# Recognition of an Hpt domain by a nanobody

The target was an Hpt domain-containing protein from Rhodocyclales, possibly represented here by a single domain. Its site combined helical surfaces with neighbouring loops and offered both hydrophobic and charged side chains.

Target sequence: MPREPAPAPIESAVHFDPAALRHDLFDSTTALFNVLHTVHPWLADIRGQLRGAVDAGDTASIATICHKLRGGLAQLRASAAVDLVRQLEAACKADLNATLASDNSELLELEAELEALSAELAQFLALR

Starting nanobody sequence: QVQLVESGGGSVQPGGSLRLSCVVSGYTDGTFAVGWFRQVPGKGLEWVSGILRSDSSTYYADSVKGRFTISQDNAKNTVYLQMNSLKPEDTAMYYCAALAIDYDYDYPYSYWGKGTQVTVSS

Modelled complex:
Amino acid sequence: MPREPAPAPIESAVHFDPAALRHDLFDSTTALFNVLHTVHPWLADIRGQLRGAVDAGDTASIATICHKLRGGLAQLRASAAVDLVRQLEAACKADLNATLASDNSELLELEAELEALSAELAQFLALR
Amino acid sequence: QVQLVESGGGSVQPGGSLRLSCVVSGYTDGTFAVGWFRQVPGKGLEWVSGILRSDSSTYYADSVKGRFTISQDNAKNTVYLQMNSLKPEDTAMYYCAALAIDYDYDYPYSYWGKGTQVTVSS
């Protein structure tokens, strides 16, 4: 069986950019981990809010939630997730009275990316 | 737009104290850090201290730990740098900067003040 590669160093990730974030945070590893400890539970909470708004058919709430996601995801330099949430926000804002289907492909792609990001954050937090 | 105005600089003798203020206007939900930087003419910028909005935690460069204290007063939208036990090597132009999301491009961007001069000499 092929050997799994060693875990990536703290400055390398797939779903966000910890090296750029650490640089933004005064080149402080301590500040980086303080932010990640705040963001990880926030991401879990807002993912639940998103699914709840979708299940309720509340497109205005979906747009508001996407805007909050953009801020937190941009801080992480999570460019893939930012791109997906930006697209979904724009679609929702184009018609706030339209119902977003609970199996909409852009929504499902966003939710999969956020889940992967959340799992990667958990891995980084475990390195302490 | 986030705008920052520093004040409180001046001339003091070694061992003296100064308190710098940074008034931040145009705060947005995307503002997540404020920091102090300094520059000696002909040298690069040196980070001095920072404060995170998420948990109000504070950070210091090794060269100033124990002598400088960063704090904030959210009611006045002001960040302070208390500088004690000043040394000649602390002489520099001091800038505050805010790290905030630029929502046109969805990434962090730094906003800078014009600076305030600190001079420590006999």

Every structure and outcome described here was computed, not measured. Numbering runs sequentially along each chain, without an antibody numbering scheme. At each step, a script made substitutions in the template, the best binder so far.

## 1. p.Ile101Thr

Binder Ile101, in CDR3, packed against target Ala74 and Gln75. The complex bearing p.Ile101Thr was predicted to be far looser than the template's. No reliable binding geometry emerged, and the template stayed. The smaller, more polar threonine probably covered this helical patch poorly.

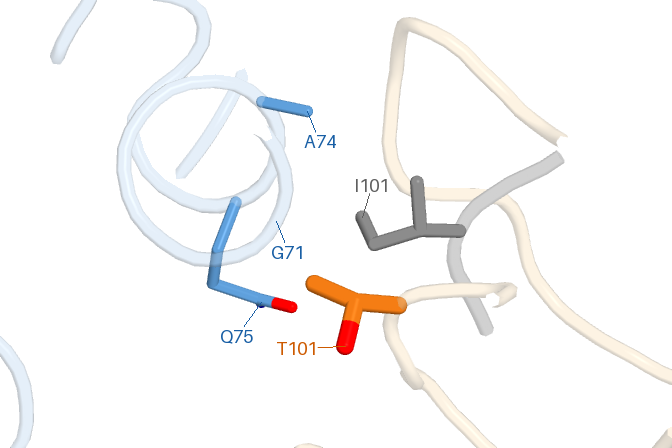
Substitution p.Ile101Thr beside target Gly71, Ala74 and Gln75, with the old side chain gray, the new one orange and target residues blue. Here and below, any dashes link polar atoms that lie close in one sampled model; the discussion ignores those that don't recur across predictions.

## 2. p.Leu99Arg and p.Tyr105Ile

In CDR3, Leu99 rested on target Asp24, while Tyr105 grazed target Arg86. For p.Leu99Arg with p.Tyr105Ile, predicted binding improved, and the pair entered the template. Arg99 kept the packing and added a hydrogen bond to the Asp24 backbone, whereas Ile105 remained peripheral. Binder Ala33 also gained contact with target Phe26. The new bond plausibly helped, although neither substitution was tested alone.

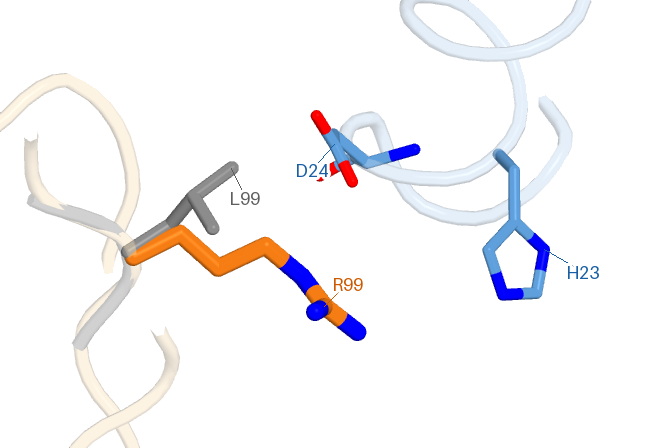
Substitution p.Leu99Arg beside target His23 and Asp24.

## 3. p.Tyr107Arg and p.Pro108Arg

CDR3 residues Tyr107 and Pro108 both packed against target Arg77, the tyrosine also hydrogen-bonding to it. Following p.Tyr107Arg and p.Pro108Arg, the complex showed impaired predicted binding, and both were discarded. The binder shifted, leaving Arg107 without a stable contact. Arg108 formed a salt bridge with target Asp24 and bonded to the target Ala74 backbone, but lay near Arg77. Repulsion and the lost tyrosine contacts may have outweighed these gains.

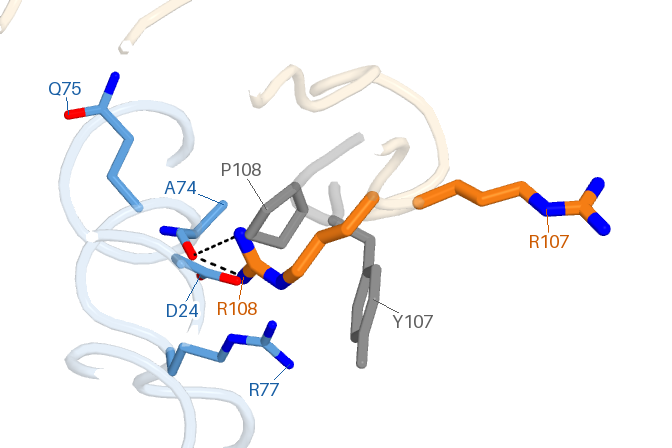
Substitutions p.Tyr107Arg and p.Pro108Arg with target Asp24, Ala74, Gln75 and Arg77.

## 4. p.Tyr109Lys

Tyr109, in CDR3, had no lasting contact with the target. With p.Tyr109Lys in place, predicted binding was much stronger than for the template, and the lysine was carried forward. It made no lasting contact either. Binder Phe37 gained packing on target Phe26, while binder Leu52 and Tyr59 each lost a contact. These changes did not explain so large a gain; an indirect effect on CDR3 conformation was possible.

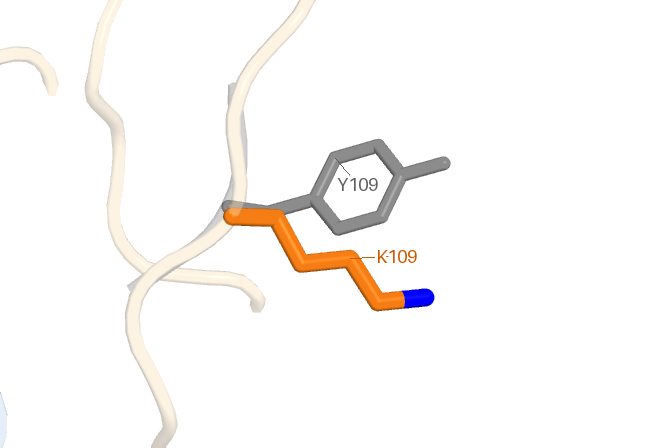
Substitution p.Tyr109Lys, with no target residue near enough to be drawn.

## 5. p.Gly50Arg and p.Arg99Leu

Gly50, in CDR2, lay at the edge of target Phe26, and Arg99 bonded to the target Asp24 backbone. The complex bearing p.Gly50Arg and p.Arg99Leu was expected to be much looser, so the template stood. No dependable pose was found. Leucine could not supply that bond, but the starting binder had docked with Leu99, suggesting that crowding by Arg50 contributed.

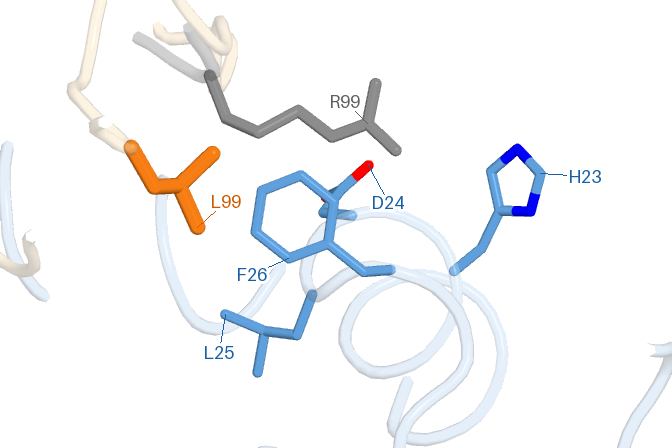
Substitution p.Arg99Leu near target His23, Asp24, Leu25 and Phe26.

## 6. p.Arg99Thr and p.Lys109Phe

Binder Arg99 reached the backbone of target Asp24, whereas Lys109 had no regular partner. When it came to p.Arg99Thr with p.Lys109Phe, predicted binding became far worse, and neither was kept. The binder's placement was uncertain. Threonine probably lacked arginine's reach, and phenylalanine restored an aromatic ring where lysine had been favored; their effects could not be separated.

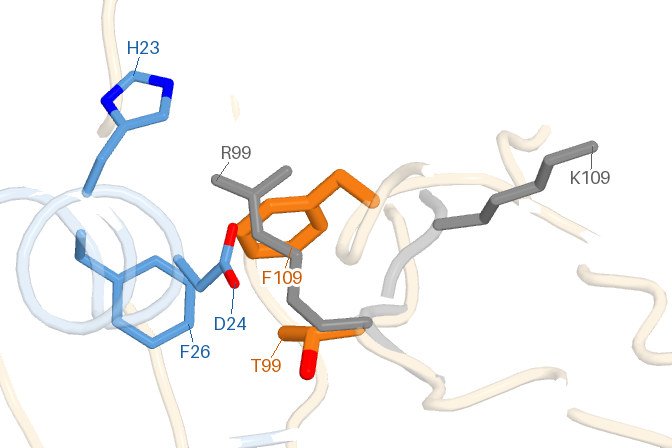
Substitutions p.Arg99Thr and p.Lys109Phe laid onto the template's pose, with target His23, Asp24 and Phe26.

## 7. p.Leu52Phe

Leu52, in CDR2, lightly touched target Leu25, Phe26, Ala31 and Val35. Following p.Leu52Phe, modelled binding was severely impaired, and leucine was retained. Phe52 packed against Leu25 and Ala31, so the contacts gave no clear reason for the decline. A broad, rigid ring may have suited this hydrophobic patch less well than a branched aliphatic chain.

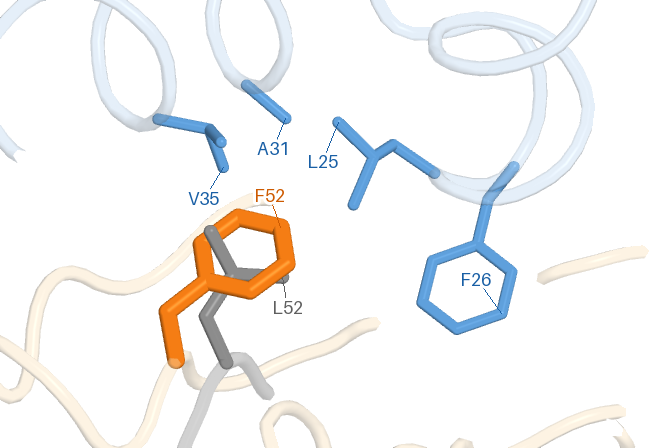
Substitution p.Leu52Phe among target Leu25, Phe26, Ala31 and Val35.

## 8. p.Leu52Asn and p.Tyr59Thr

Leu52 bordered that same patch, while Tyr59, also in CDR2, packed on target Thr30 and Ala31 and hydrogen-bonded to target Asn34. With p.Leu52Asn and p.Tyr59Thr in place, predicted binding was weaker than for the template, which remained. Asn52 only brushed target Val35, and Thr59 packed on target Ser28 instead of the helix. Reduced hydrophobic cover and the lost hydrogen bond were both plausible causes.

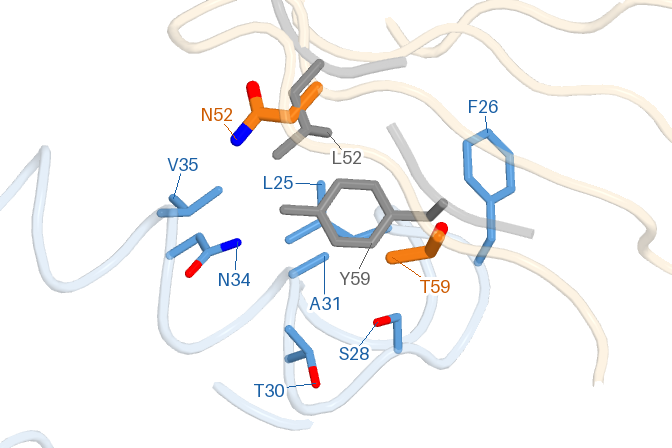
Substitutions p.Leu52Asn and p.Tyr59Thr near target Ser28, Thr30, Ala31, Asn34 and Val35.

## 9. p.Arg99Pro and p.Tyr107Arg

Binder Arg99 and Tyr107 hydrogen-bonded to the target's Asp24 backbone and Arg77, respectively. The complex bearing p.Arg99Pro and p.Tyr107Arg was computed to be far looser, and the pair was dropped. Pro99 packed on Asp24 but could donate no hydrogen bond, while Arg107 brought a positive charge close to Arg77. Two polar anchors had apparently been traded for a repulsion.

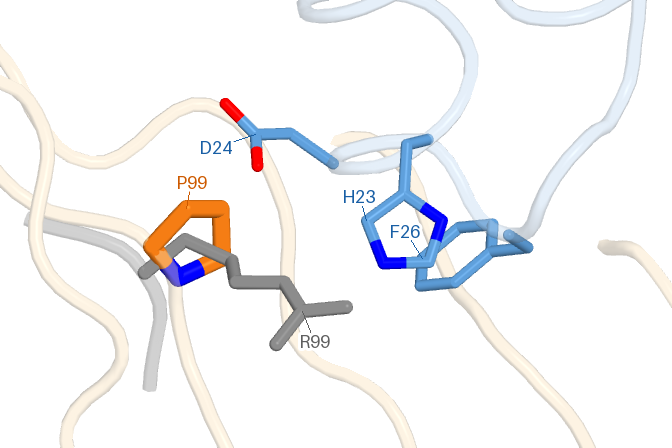
Substitution p.Arg99Pro beside target His23, Asp24 and Phe26.

## 10. p.Gly50Leu and p.Pro108Ser

Binder Gly50 scarcely met target Phe26, and Pro108 lay against target Ala74 and Arg77. For p.Gly50Leu with p.Pro108Ser, predicted binding worsened greatly, leaving the template unchanged. Leu50 packed on target Leu25 and Phe26, and Ser108 hydrogen-bonded to target Asp24 and Arg77. However, binder Phe32 lost Leu25 and binder Ala33 lost Phe26. Leucine may have displaced existing packing, and serine may have loosened CDR3.

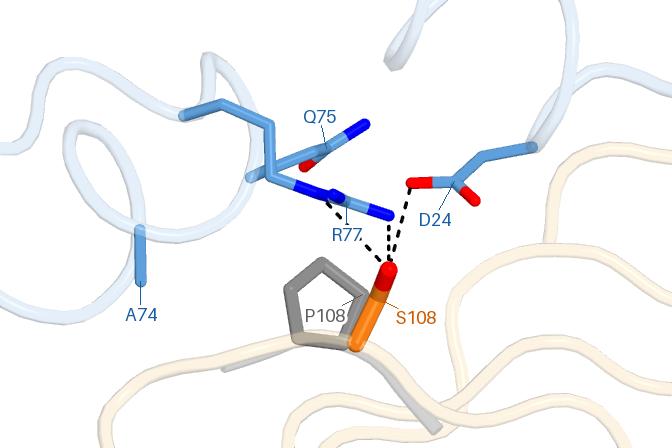
Substitution p.Pro108Ser with target Asp24, Ala74, Gln75 and Arg77.

## 11. p.Asp55Tyr and p.Asp106Val

Asp55, in CDR2, grazed target Asn34. Asp106, in CDR3, formed salt bridges with target Arg70 and Arg86 and packed on target Val82. Following p.Asp55Tyr and p.Asp106Val, predicted binding was heavily impaired, and both were rejected. No convincing arrangement of the chains resulted. Removing the carboxylate that paired with both arginines was the likelier cause, although tyrosine's bulk could have contributed.

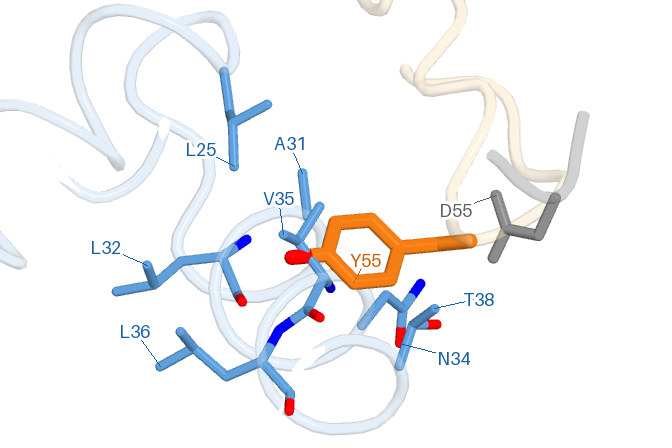
Substitution p.Asp55Tyr laid onto the template's pose, near target Ala31, Asn34, Val35 and Thr38.

## 12. p.Phe32Tyr

Phe32, in CDR1, packed against target Asp24, Leu25 and Gln75. With p.Phe32Tyr in place, binding was predicted to be far weaker, so phenylalanine stayed. Tyr32 kept Leu25 and Gln75 but lost Asp24, and binder Phe37 parted from target Phe26. The added hydroxyl gained no hydrogen bond to the target and probably disturbed a close fit.

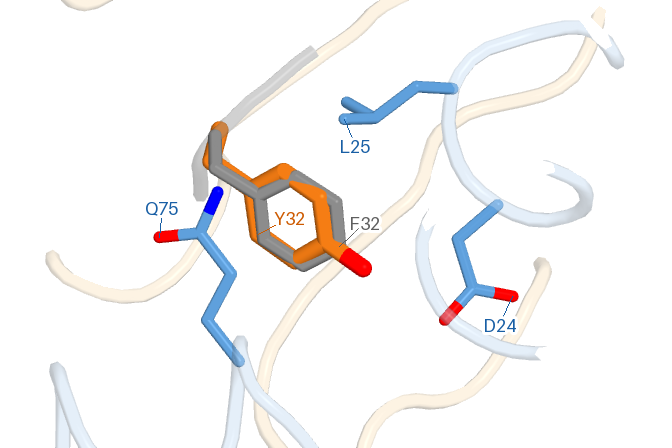
Substitution p.Phe32Tyr beside target Asp24, Leu25 and Gln75.

## 13. p.Gly50Thr and p.Tyr103Met

Binder Gly50 sat just within reach of target Phe26. Tyr103, in CDR3, packed on target His67 and Gly71, its backbone bonding to target Arg70. The complex bearing p.Gly50Thr and p.Tyr103Met was predicted to be much looser, and the template was kept. Met103 preserved those contacts and added packing on Arg70. Thr50 packed on Phe26, which binder Ala33 again lost. This suggested crowding at position 50, though the missing aromatic ring could also have mattered.

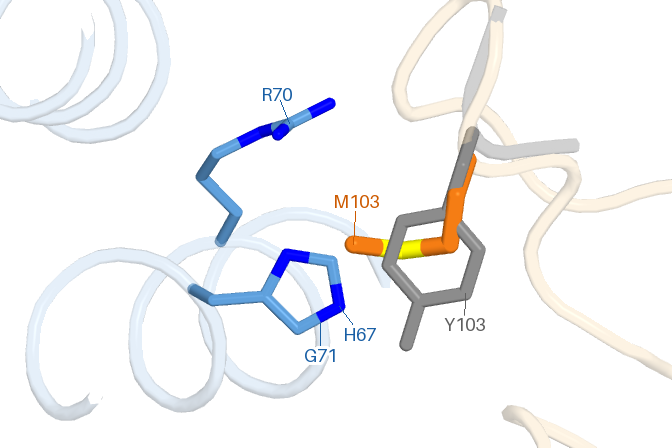
Substitution p.Tyr103Met against target His67, Arg70 and Gly71.

## 14. p.Gly50Tyr and p.Asp55Asn

Binder Gly50 and Asp55 made only glancing contact with target Phe26 and Asn34, respectively. When it came to p.Gly50Tyr with p.Asp55Asn, modelled binding fell sharply, and neither was adopted. Tyr50 packed on target Leu25 and Phe26 and bonded to the Leu25 backbone; Asn55 stayed marginal. The binder moved, probably to accommodate the ring. Its Ala33 lost Phe26, and its Arg99 exchanged the backbone bond for a salt bridge with target Asp24, close to the like charge of target Arg77.

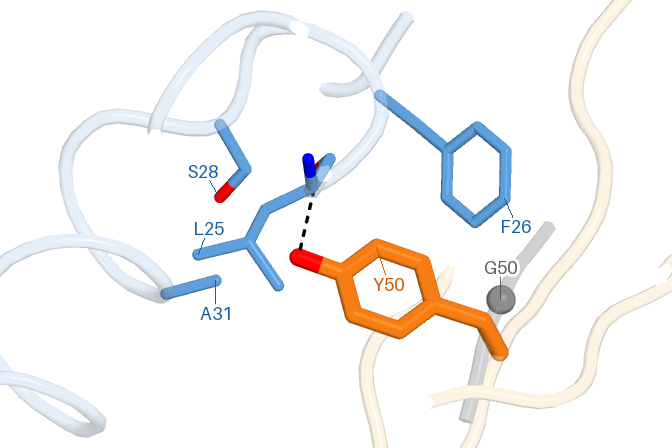
Substitution p.Gly50Tyr near target Leu25, Phe26, Ser28 and Ala31.

## 15. p.Thr31Ile and p.Leu52Ile

Thr31, in CDR1, had no persistent target contact, and Leu52 skimmed target Leu25, Phe26, Ala31 and Val35. Following p.Thr31Ile and p.Leu52Ile, the complex showed improved predicted binding, and both joined the template. Ile31 remained without a partner, but Ile52 packed on Leu25 and Phe26. Binder Phe37 gained target Glu4, and binder Pro108 gained target Gln75. Isoleucine's branching may have fitted the patch better, although the contribution of position 52 was not isolated.

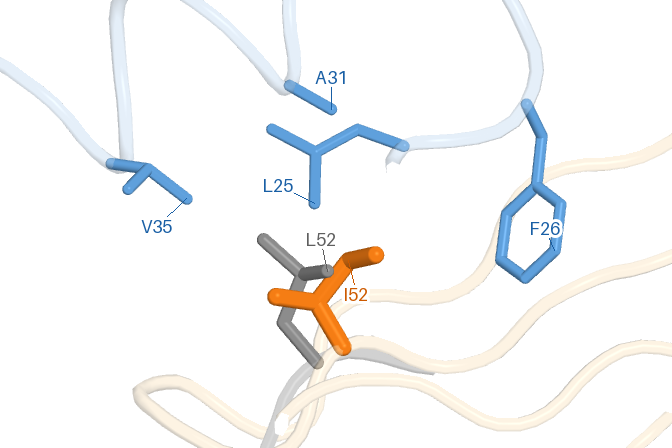
Substitution p.Leu52Ile among target Leu25, Phe26, Ala31 and Val35.

## 16. p.Ala33Leu and p.Tyr103Asp

Ala33, in CDR1, rested on target Phe26, while Tyr103 covered target His67 and Gly71 and bonded through its backbone to target Arg70. With p.Ala33Leu and p.Tyr103Asp in place, expected binding was far weaker, and the template stood. No trustworthy pose was obtained. Leucine may have crowded Phe26, and the short, charged aspartate could hardly replace a ring lying across a helix.

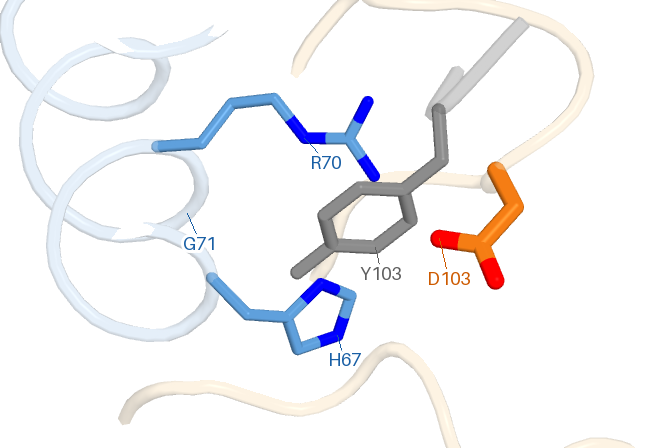
Substitution p.Tyr103Asp beside target His67, Arg70 and Gly71.

## 17. p.Arg99Ile

In this template, Arg99 formed a salt bridge with target Glu4, bonded to the target His23 and Asp24 backbones, and packed on Asp24 and target Phe26. The complex bearing p.Arg99Ile was predicted to be far looser, so arginine was retained. The binder shifted, and Ile99 packed only on target Gln75. This single substitution supported the inference that arginine's length, charge and hydrogen bonds helped position the binder.

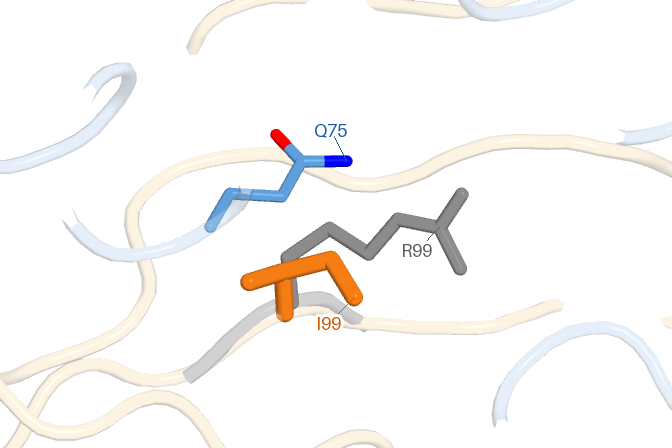
Substitution p.Arg99Ile near target Gln75, with the earlier binder laid onto the new pose.

## 18. p.Gly50Met

Binder Gly50 made only faint contact with target Phe26. For p.Gly50Met, predicted binding became much worse, and glycine stayed. Met50 packed on target Leu25 and Phe26, but binder Ala33 lost Phe26, and the framework lost contacts with target Pro2 and Glu4. Consistent with every other variant at this position, glycine seemed to leave room that Phe26 needed.

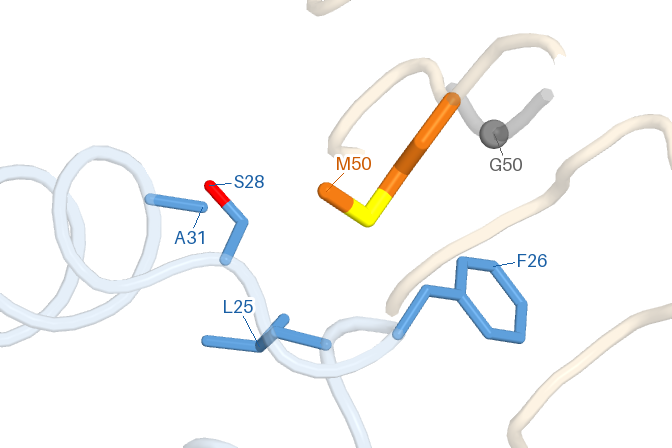
Substitution p.Gly50Met near target Leu25, Phe26, Ser28 and Ala31.

## What the predictions favored

The best design arose at step 15 and carried p.Thr31Ile, p.Leu52Ile, p.Leu99Arg, p.Tyr105Ile and p.Tyr109Lys. Its interface was confidently modelled, and its predicted binding far exceeded that of the starting nanobody.

Final nanobody sequence: QVQLVESGGGSVQPGGSLRLSCVVSGYTDGIFAVGWFRQVPGKGLEWVSGIIRSDSSTYYADSVKGRFTISQDNAKNTVYLQMNSLKPEDTAMYYCAARAIDYDIDYPKSYWGKGTQVTVSS

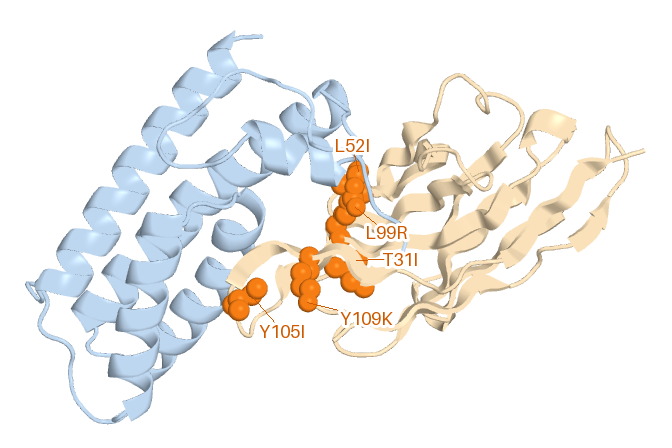
The final complex, with the target pale blue, the binder pale orange and side chains differing from the start as orange spheres.

Around target Leu25 and Phe26, the predictions favored a hydrophobic cradle of binder Ala33, Phe37, Trp47 and Ile52, with Gly50 leaving space. Binder Arg99 tied down target Glu4 and the His23–Asp24 backbone, while framework Leu45, Tyr95 and Trp112 met the target's N-terminus. Lysine was preferred at binder position 109 despite lacking a steady contact.

Target Gln75 and its surroundings suited nonpolar Phe32, Ile101 and Pro108. Binder tyrosines 59, 103 and 107 served target Asn34, His67 and Arg77, respectively, and acidic Asp106 paired with target Arg70 and Arg86, although these preferences rested on paired substitutions.

The predictions argued against any added bulk at binder position 50, phenylalanine at 52, hydroxyls at 32 or 101, shortening Arg99, and positive charge beside target Arg77. Extra contacts were no advantage when they displaced existing packing.